Engineer: The target is a histidine phosphatase family protein from Amycolatopsis.

Target sequence: MDAPRRLIVVRHAKSDWTDDLPDHDRPLAPRGLRAAPKLGRWLVDAGYVPELVFCSTARRTRETWQHVAGELPAAPPVTFDEDLYGADVPELLNAASRTPPEVTAVALVAHEPGVSDLTLHLAGHGDDTRAVQVKFPTGAAAVLETTDPWDALAAAKLVAFFRPREA

Starting nanobody: QLQLVESGGGLVQAGGSLRLSCTASGSTTRMGWFRQGPGKEREFVASINYSGRNKYYADSVKGRFTISRDNAKNTLYLQMNSLKSEDTAVYYCAAREPGSDSRDFDHWGKGTRVTVSS

Here is the predicted structure of the unmutated complex.
């Protein structure tokens, strides 16, 4: 039996809006900086550490992953992809499709509404995705499992949904 | 306050070409063009992601219209070639503001009129 593939869909942590910056350059807020390591520790504890990461080029997504990765036993390779900035489902699926077939766990670090839309596109609008249907908070991650190949993702099961608890 | 200002509309002969521009006052992610012809509902024409690599077109304009953007100038373009009388419409620029949770385009321009004469 082949091991399932895991797709970890991450929404960046809370952004700082106090400075008048171009949006792409907006940093994490102090609350976001505190929240991002919690996701990293959860990924280790729950056994969902990715082997490969695709991350939006926006500063807030890069900073989120930097602080998540700081809690992992070893930082996985990261590709920064401008197509993930404000991405919808097709761009997110396209990024995942570039995953080598031997890789079994991949993270996408991106933005709303694309992270919710991708999760629900793959896992459906049933009872098991109700929390995602309500809200995908900043700093949260959805863990999806599938037997689909990376270049033909069509359906997955939501097996975990991490939400930060600190305001 | 994100503002979108279209320009480049006008009167053009069938078979001709026209280039529309839309300047945004701030950051955007996905941008697009919509149009509303006489007595019709507003319809999708084309959209483009931030990088410019993912472009989508309505079937009625595919092969004739080209969407592009210049992020350094905060400007969206629509090159319209081989124009037909059914392309007569008010053309609207639309944009999604970064950080929006909405699936919809959040901001709309006031439109620029294109009239294609036979």
């Amino acid at each position: 039996m082949d091991a399932p593939r895991r797709l970890i869909v991450v929404r960046h942590a809370k952004s700082d809006w106090t400075d008048d910056l171009p949006d792409h350059d907006r940093p994490l807020a102090p609350r976001g900086l505190r929240a991002a390591p919690k996701l990293g520790r959860w990924l280790v504890d729950a056994g969902y550490v990715p082997e490969l990461v695709f991350c939006s080029t926006a500063r807030r997504t890069r900073e989120t992953w930097q602080h998540v990765a700081g809690e992992l036993p070893a930082a996985p390779p990261v590709t920064f992809d401008e197509d993930l900035y404000g991405a919808d489902v097709p761009e997110l699926l396209n990024a995942a499709s570039r995953t080598p077939p031997e890789v079994t766990a991949v993270a996408l670090v991106a933005h709303e509404p694309g992270v919710s839309d991708l999760t629900l596109h793959l896992a459906g609008h049933g009872d098991d995705t109700r929390a995602v249907q309500v809200k995908f908070p900043t700093g949260a991650a959805a863990v999806l499992e599938t037997t689909d190949p990376w270049d033909a993702l069509a359906a997955a099961k939501l097996v975990a949904f991490f939400r930060p608890r600190e305001a | 306050q994100l503002q979108l200002v279209e320009s480049g509309g006008g009167l053009v002969q069938a078979g001709g070409s026209l280039r529309l521009s839309c300047t945004a006052s701030g950051s955007t992610t996905r941008m697009g063009w919509f149009r509303q012809g006489p007595g019709k509902e507003r319809e999708f024409v084309a959209s483009i992601n931030y990088s410019g690599r993912n472009k989508y077109y309505a079937d009625s304009v595919k092969g004739r219209f080209t969407i592009s953007r210049d992020n350094a100038k905060n400007t969206l373009y629509l090159q319209m070639n081989s124009l037909k009388s059914e392309d007569t419409a008010v053309y609207y620029c639309a944009a999604r503001e970064p950080g929006s949770d909405s699936r919809d385009f959040d901001h709309w321009g006031k439109g620029t009129r294109v009239t294609v004469s036979s």

Analyst: Every structure and change in binding here is a prediction, not a measurement.

Engineer: Take Y50I+D101R, numbering sequentially along each chain. The binder's Y50 rests against target E82 and Y85, and its D101 forms a salt bridge with target R11. What happens?

Analyst: Predicted binding is far weaker, with no reliable pose. Arginine facing R11 probably brings repulsion, and isoleucine lacks tyrosine's broad ring, but their effects cannot be separated. The starting design remains the current lead.

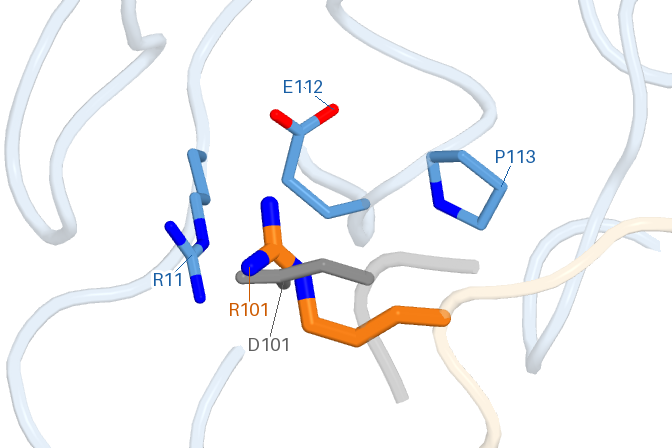
D101R near target R11, E112 and P113, with the old side chain gray, the new one orange and target residues blue. Throughout, dashed lines are the polar contacts of just the one model drawn; a bond that most other predictions lack is treated as absent in the text.

Engineer: What about S51H+P98Y? S51 touches target E82 and hydrogen-bonds to D83, while P98 lies against target D23.

Analyst: This is predicted to be strongly deleterious. The binder's placement is uncertain, so crowding by either larger ring is only a guess.

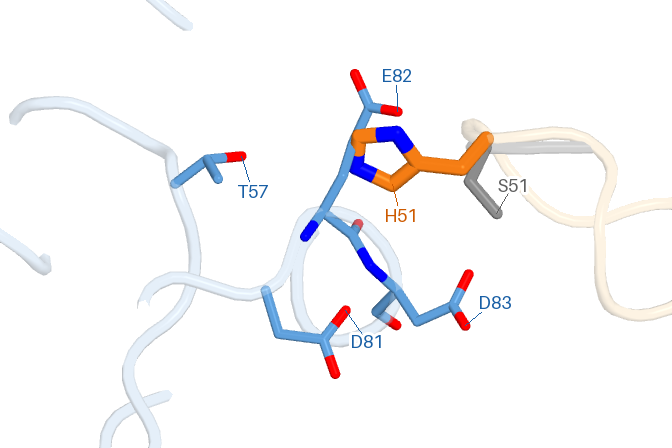
S51H, overlaid on the earlier pose, near target D81, E82 and D83.

Engineer: And S51K+R103Y? Besides that same serine, it replaces R103, which contacts target P113 and forms a salt bridge with D117.

Analyst: Predicted affinity falls sharply, again without a dependable pose. Tyrosine cannot keep the charge pair, and lysine may be too long for the serine's place, despite the acidic surroundings.

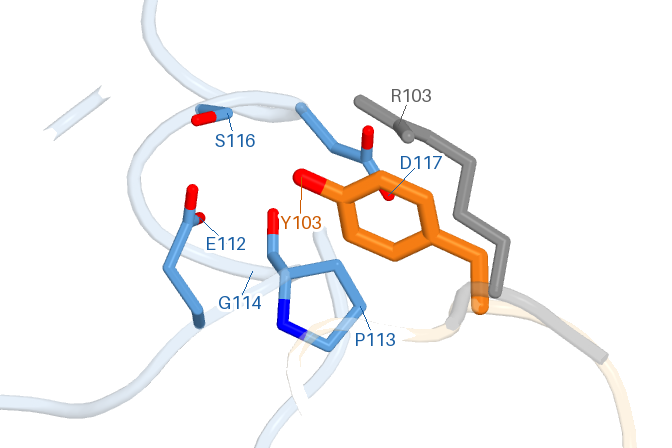
R103Y, overlaid on the earlier pose, near target P113, S116 and D117.

Engineer: P98A+D101E changes the CDR3 residues that meet target D23 and R11. How does it fare?

Analyst: Predicted binding is improved, and this becomes the current lead. A98 still touches D23, while E101 keeps the R11 salt bridge and also meets target E112. Glutamate offers the same charge with more reach, which may help, though the alanine could contribute too.

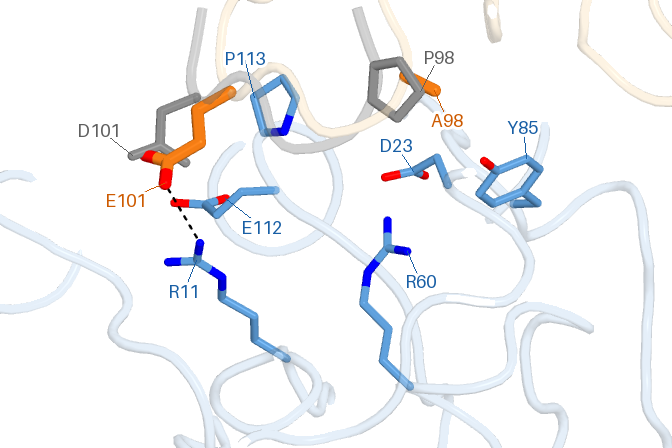
P98A+D101E with target R11, D23 and E112.

Engineer: Consider N54F+S100Y. N54, in CDR2, hydrogen-bonds to target E91, and S100 only grazes target E112 and P113.

Analyst: Predicted affinity rises, so both mutations carry forward. F54 lies across the target's helical residues D83, E91 and N94, Y100 meets target W17, and binder Y56 gains a hydrogen bond to E91. Either new ring may help by covering more surface.

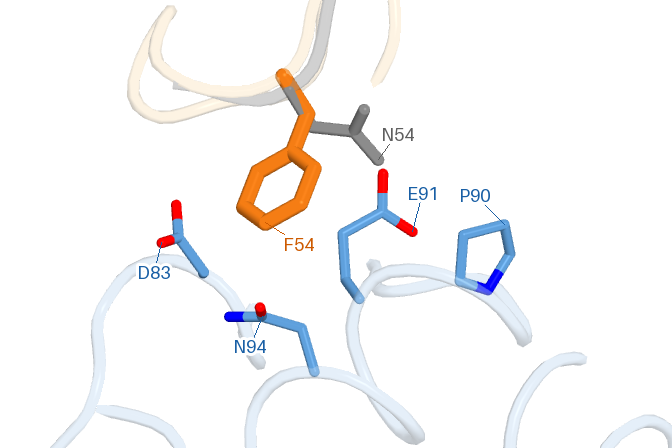
N54F among target D83, P90, E91 and N94.

Engineer: What does R30K+A98P do? R30 bridges to both D88 and E91 on the target, and A98 touches target D23.

Analyst: It is predicted to be neutral, and the current lead stays. K30 holds only D88, P98 keeps the D23 contact, and binder S27 gains a hydrogen bond to the D23 backbone. The E91 bridge may be dispensable here, or its loss may be offset.

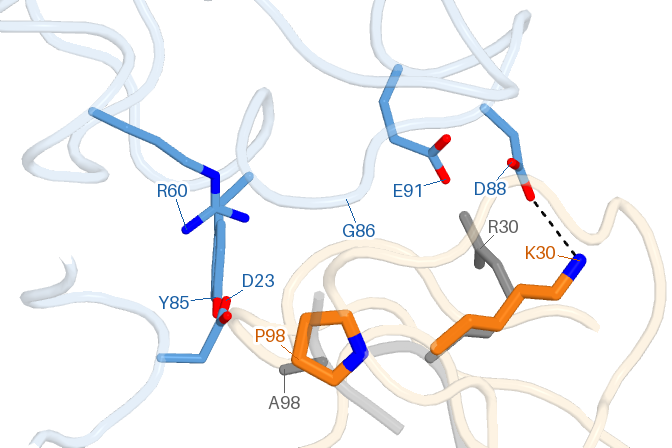
R30K+A98P with target D23, D88 and E91.

Engineer: How about Y50W+Y100S? Y50 sits against target E82 and Y85, and Y100 against target W17.

Analyst: Predicted binding is essentially unchanged, so neither is kept. W50 retains both partners and adds target H24, binder R53 gains a bridge to E82, and S100 gives up W17. Position 50 appears to accept a larger aromatic, although a gain and a loss could be cancelling.

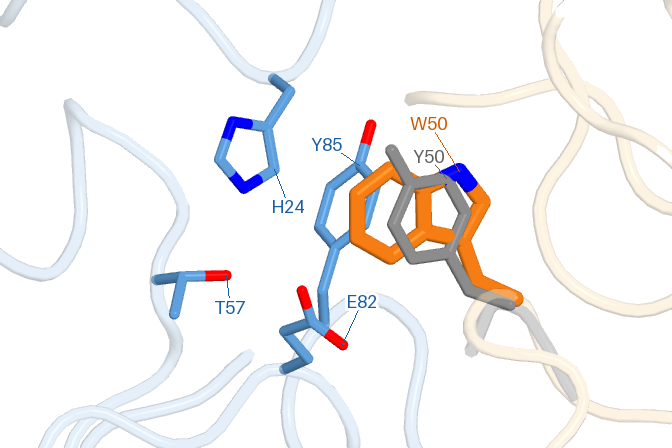
Y50W beside target H24, E82 and Y85.

Engineer: In S51G+R53L, both old residues engage target D83, serine by a hydrogen bond and arginine by a salt bridge. What follows?

Analyst: The mutant scores level with the current lead and is not adopted. G51 makes little contact, but L53 rests on D83 and hydrogen-bonds to it through its own backbone, perhaps compensating. Binder F54 shifts from D83 to target P90, while binder Y56 loses its hydrogen bond and S27 gains one.

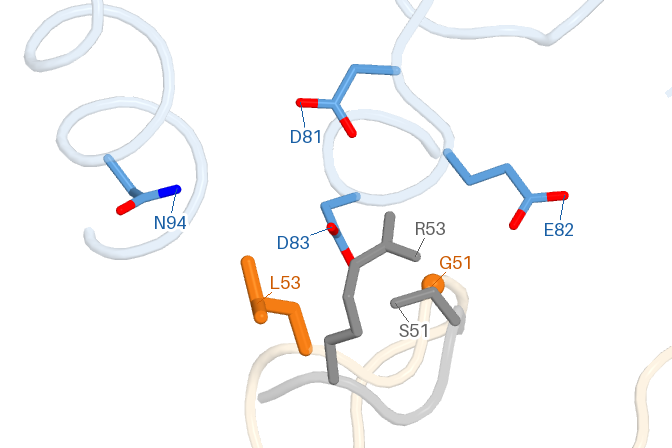
S51G+R53L near target E82 and D83.

Engineer: And Y56E+Y100S? Y56 hydrogen-bonds to target E91, and Y100 leans on target W17.

Analyst: Predicted binding is stronger, making this the current lead. E56 has no consistent partner, and S100 merely brushes target E112 and P113. The contacts do not explain the gain.

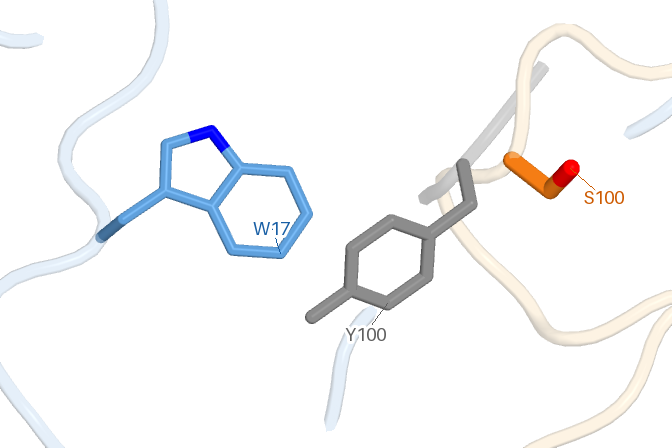
Y100S beside target W17.

Engineer: What about R30K+N49G? R30 pairs with target D88 and E91, and N49 hydrogen-bonds to target D83.

Analyst: Predicted binding is reduced. K30 keeps only D88 and G49 loses the D83 bond, though binder R96 and G99 gain hydrogen bonds to target G86 and D23. Since R30K appears in an earlier neutral pair, N49G is the likelier cause, but it is not isolated.

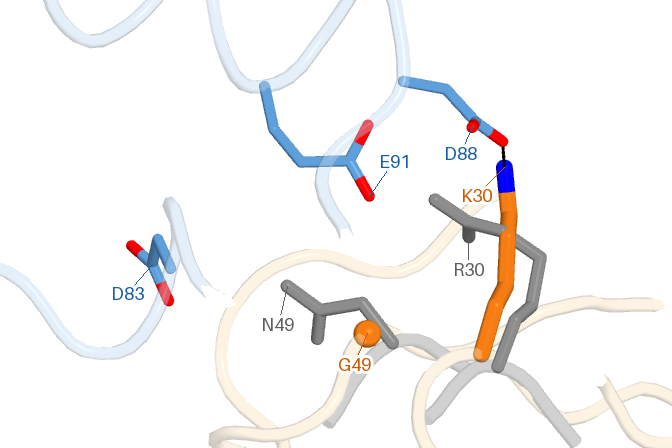
R30K+N49G with target D83, D88 and E91.

Engineer: Y50R+F54N replaces the ring on target E82 and Y85 and the ring on target D83, E91 and N94. How does it score?

Analyst: Far below the current lead. R50 retains only Y85, and N54 hardly reaches E91. Binder T29 loses target Y85 and G86, and binder N49 switches from D83 to E91. The rings may help seat their neighbours, a job that extra positive charge does not appear to cover.

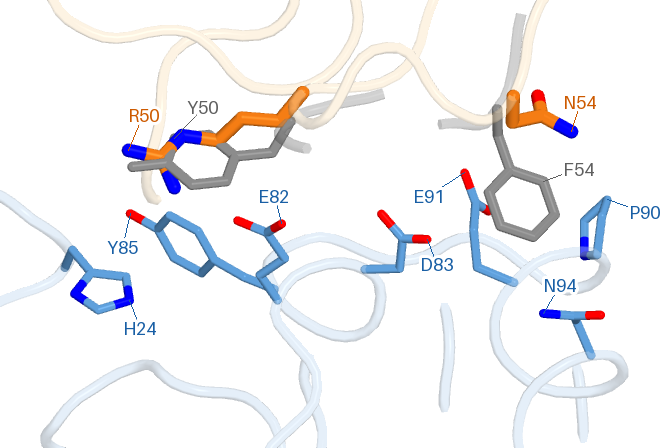
Y50R+F54N with target E82, D83, Y85, E91 and N94.

Engineer: Take T29Q+F54Y. T29, in CDR1, lies on the target loop at Y85 and G86, and F54 covers target D83, E91 and N94.

Analyst: Predicted affinity falls steeply. Yet Q29 hydrogen-bonds to Y85, and Y54 keeps the ring's contacts while hydrogen-bonding to N94. Contact with G86 is lost, as is binder R53's packing against D83. The new bonds may not repay a poorer fit or the cost of stripping water from polar groups.

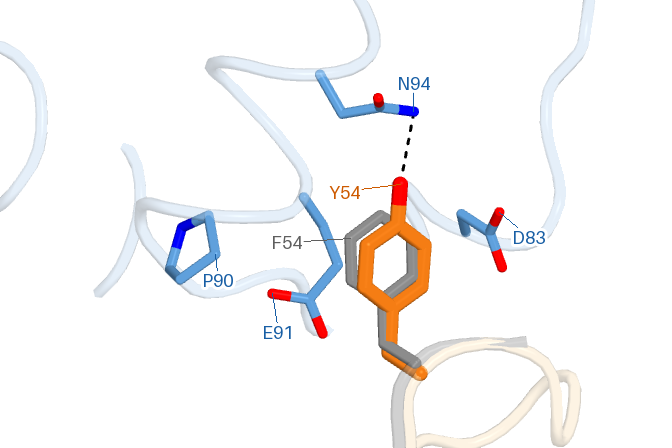
F54Y among target D83, P90, E91 and N94.

Engineer: What of R53K+R103Y? R53 lies against target D83 and pairs with its charge, while R103 does likewise with target D117 and touches P113.

Analyst: The pair is predicted to be highly deleterious. K53 keeps its bridge without the packing, whereas Y103 keeps its packing without the bridge. Binder E101 also loses target E112. Both mutants containing R103Y fare very poorly, suggesting that the D117 charge pair matters, though each has a second mutation.

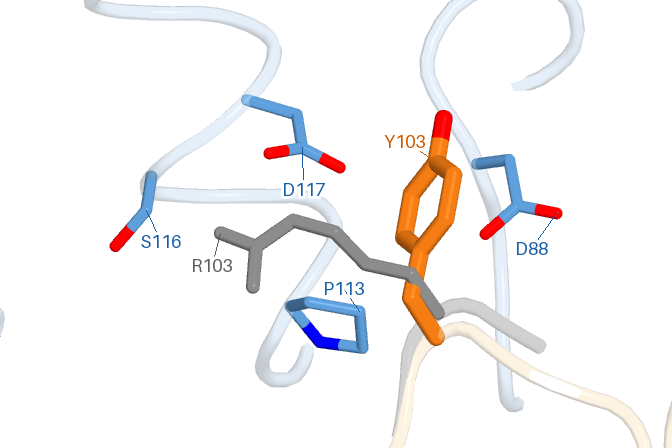
R103Y near target P113, S116 and D117.

Engineer: And S27H+T29A? S27 skims target P22 and D23, while T29 rests on target Y85 and G86.

Analyst: Predicted binding is weaker. H27 settles against P22, but A29 has no lasting contact. Elsewhere in the binder, G99 gains a bond to D23 and R53 loses its packing on target D83. Alanine may be too short to reach the loop, although histidine could share the blame.

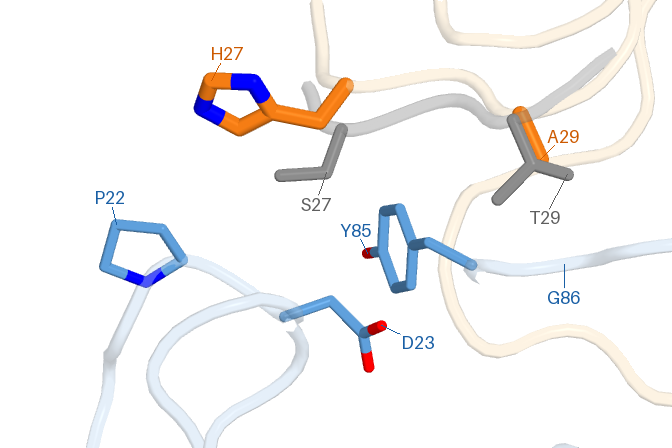
S27H+T29A with target P22, D23, Y85 and G86.

Engineer: How does N49R+A98K do? N49 hydrogen-bonds to target D83, and A98 touches target D23.

Analyst: Predicted binding is greatly reduced, and no trustworthy pose emerges. Both mutations put positive charge near acidic residues, but the long side chains may not fit.

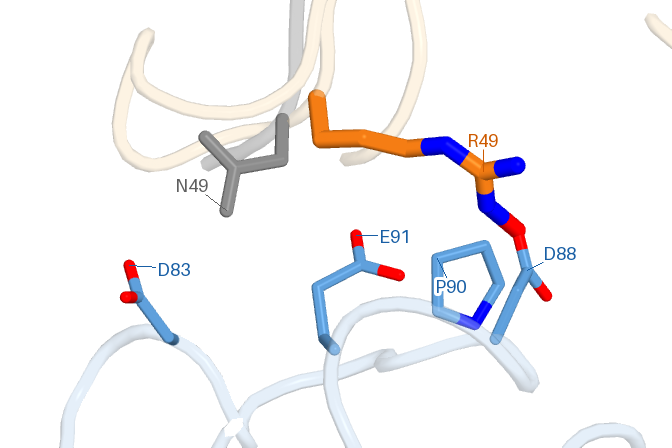
N49R near target D83, D88 and E91.

Engineer: Which design ranks highest overall?

Analyst: The current lead, carrying N54F+Y56E+P98A+D101E, with position 100 back to serine. Its predicted binding is far stronger than the starting design's, and its interface is modelled with confidence.

Its sequence: QLQLVESGGGLVQAGGSLRLSCTASGSTTRMGWFRQGPGKEREFVASINYSGRFKEYADSVKGRFTISRDNAKNTLYLQMNSLKSEDTAVYYCAAREAGSESRDFDHWGKGTRVTVSS

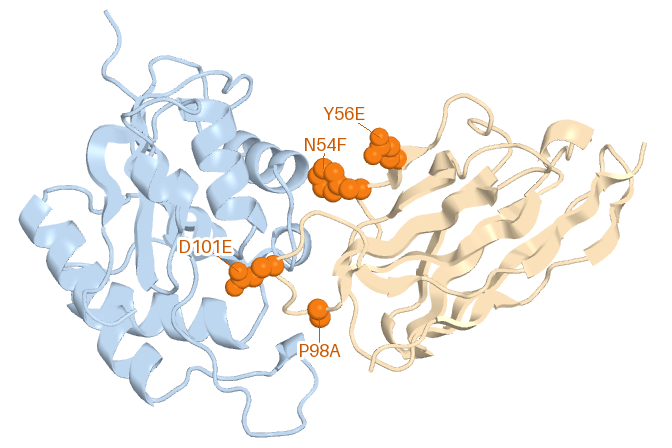
The final complex, with the target pale blue, the binder pale orange and side chains that differ from the start as orange spheres.

Engineer: What does this target want from a binder?

Analyst: The predictions favor well-placed charges on a largely acidic site. Binder R30 and R96 pair with target D88, R30 also with target E91, and R103 with target D117. The target's R11 calls for an acid at binder position 101, with glutamate in the best design.

They also favor aromatic packing, with tyrosine or tryptophan at binder position 50 against target E82 and Y85, and phenylalanine at 54 over target D83, E91 and N94. Compact residues suit the other contacts: T29 on the target's Y85 loop, N49 and a small residue at 51 beside target D83, and alanine or proline at 98 against target D23. Binder R53's salt bridge appears replaceable, at least in S51G+R53L, and E56 is retained without a clear role.

The predictions disfavor mutants with long or bulky residues at 49, 51 or 98, a reversed charge at 101, tyrosine at 54 or 103, a non-aromatic residue at 50, or glutamine or alanine at 29. All these mutations come in pairs, so each preference is an inference. Adding positive charge or hydrogen bonds is not enough by itself to improve predicted binding.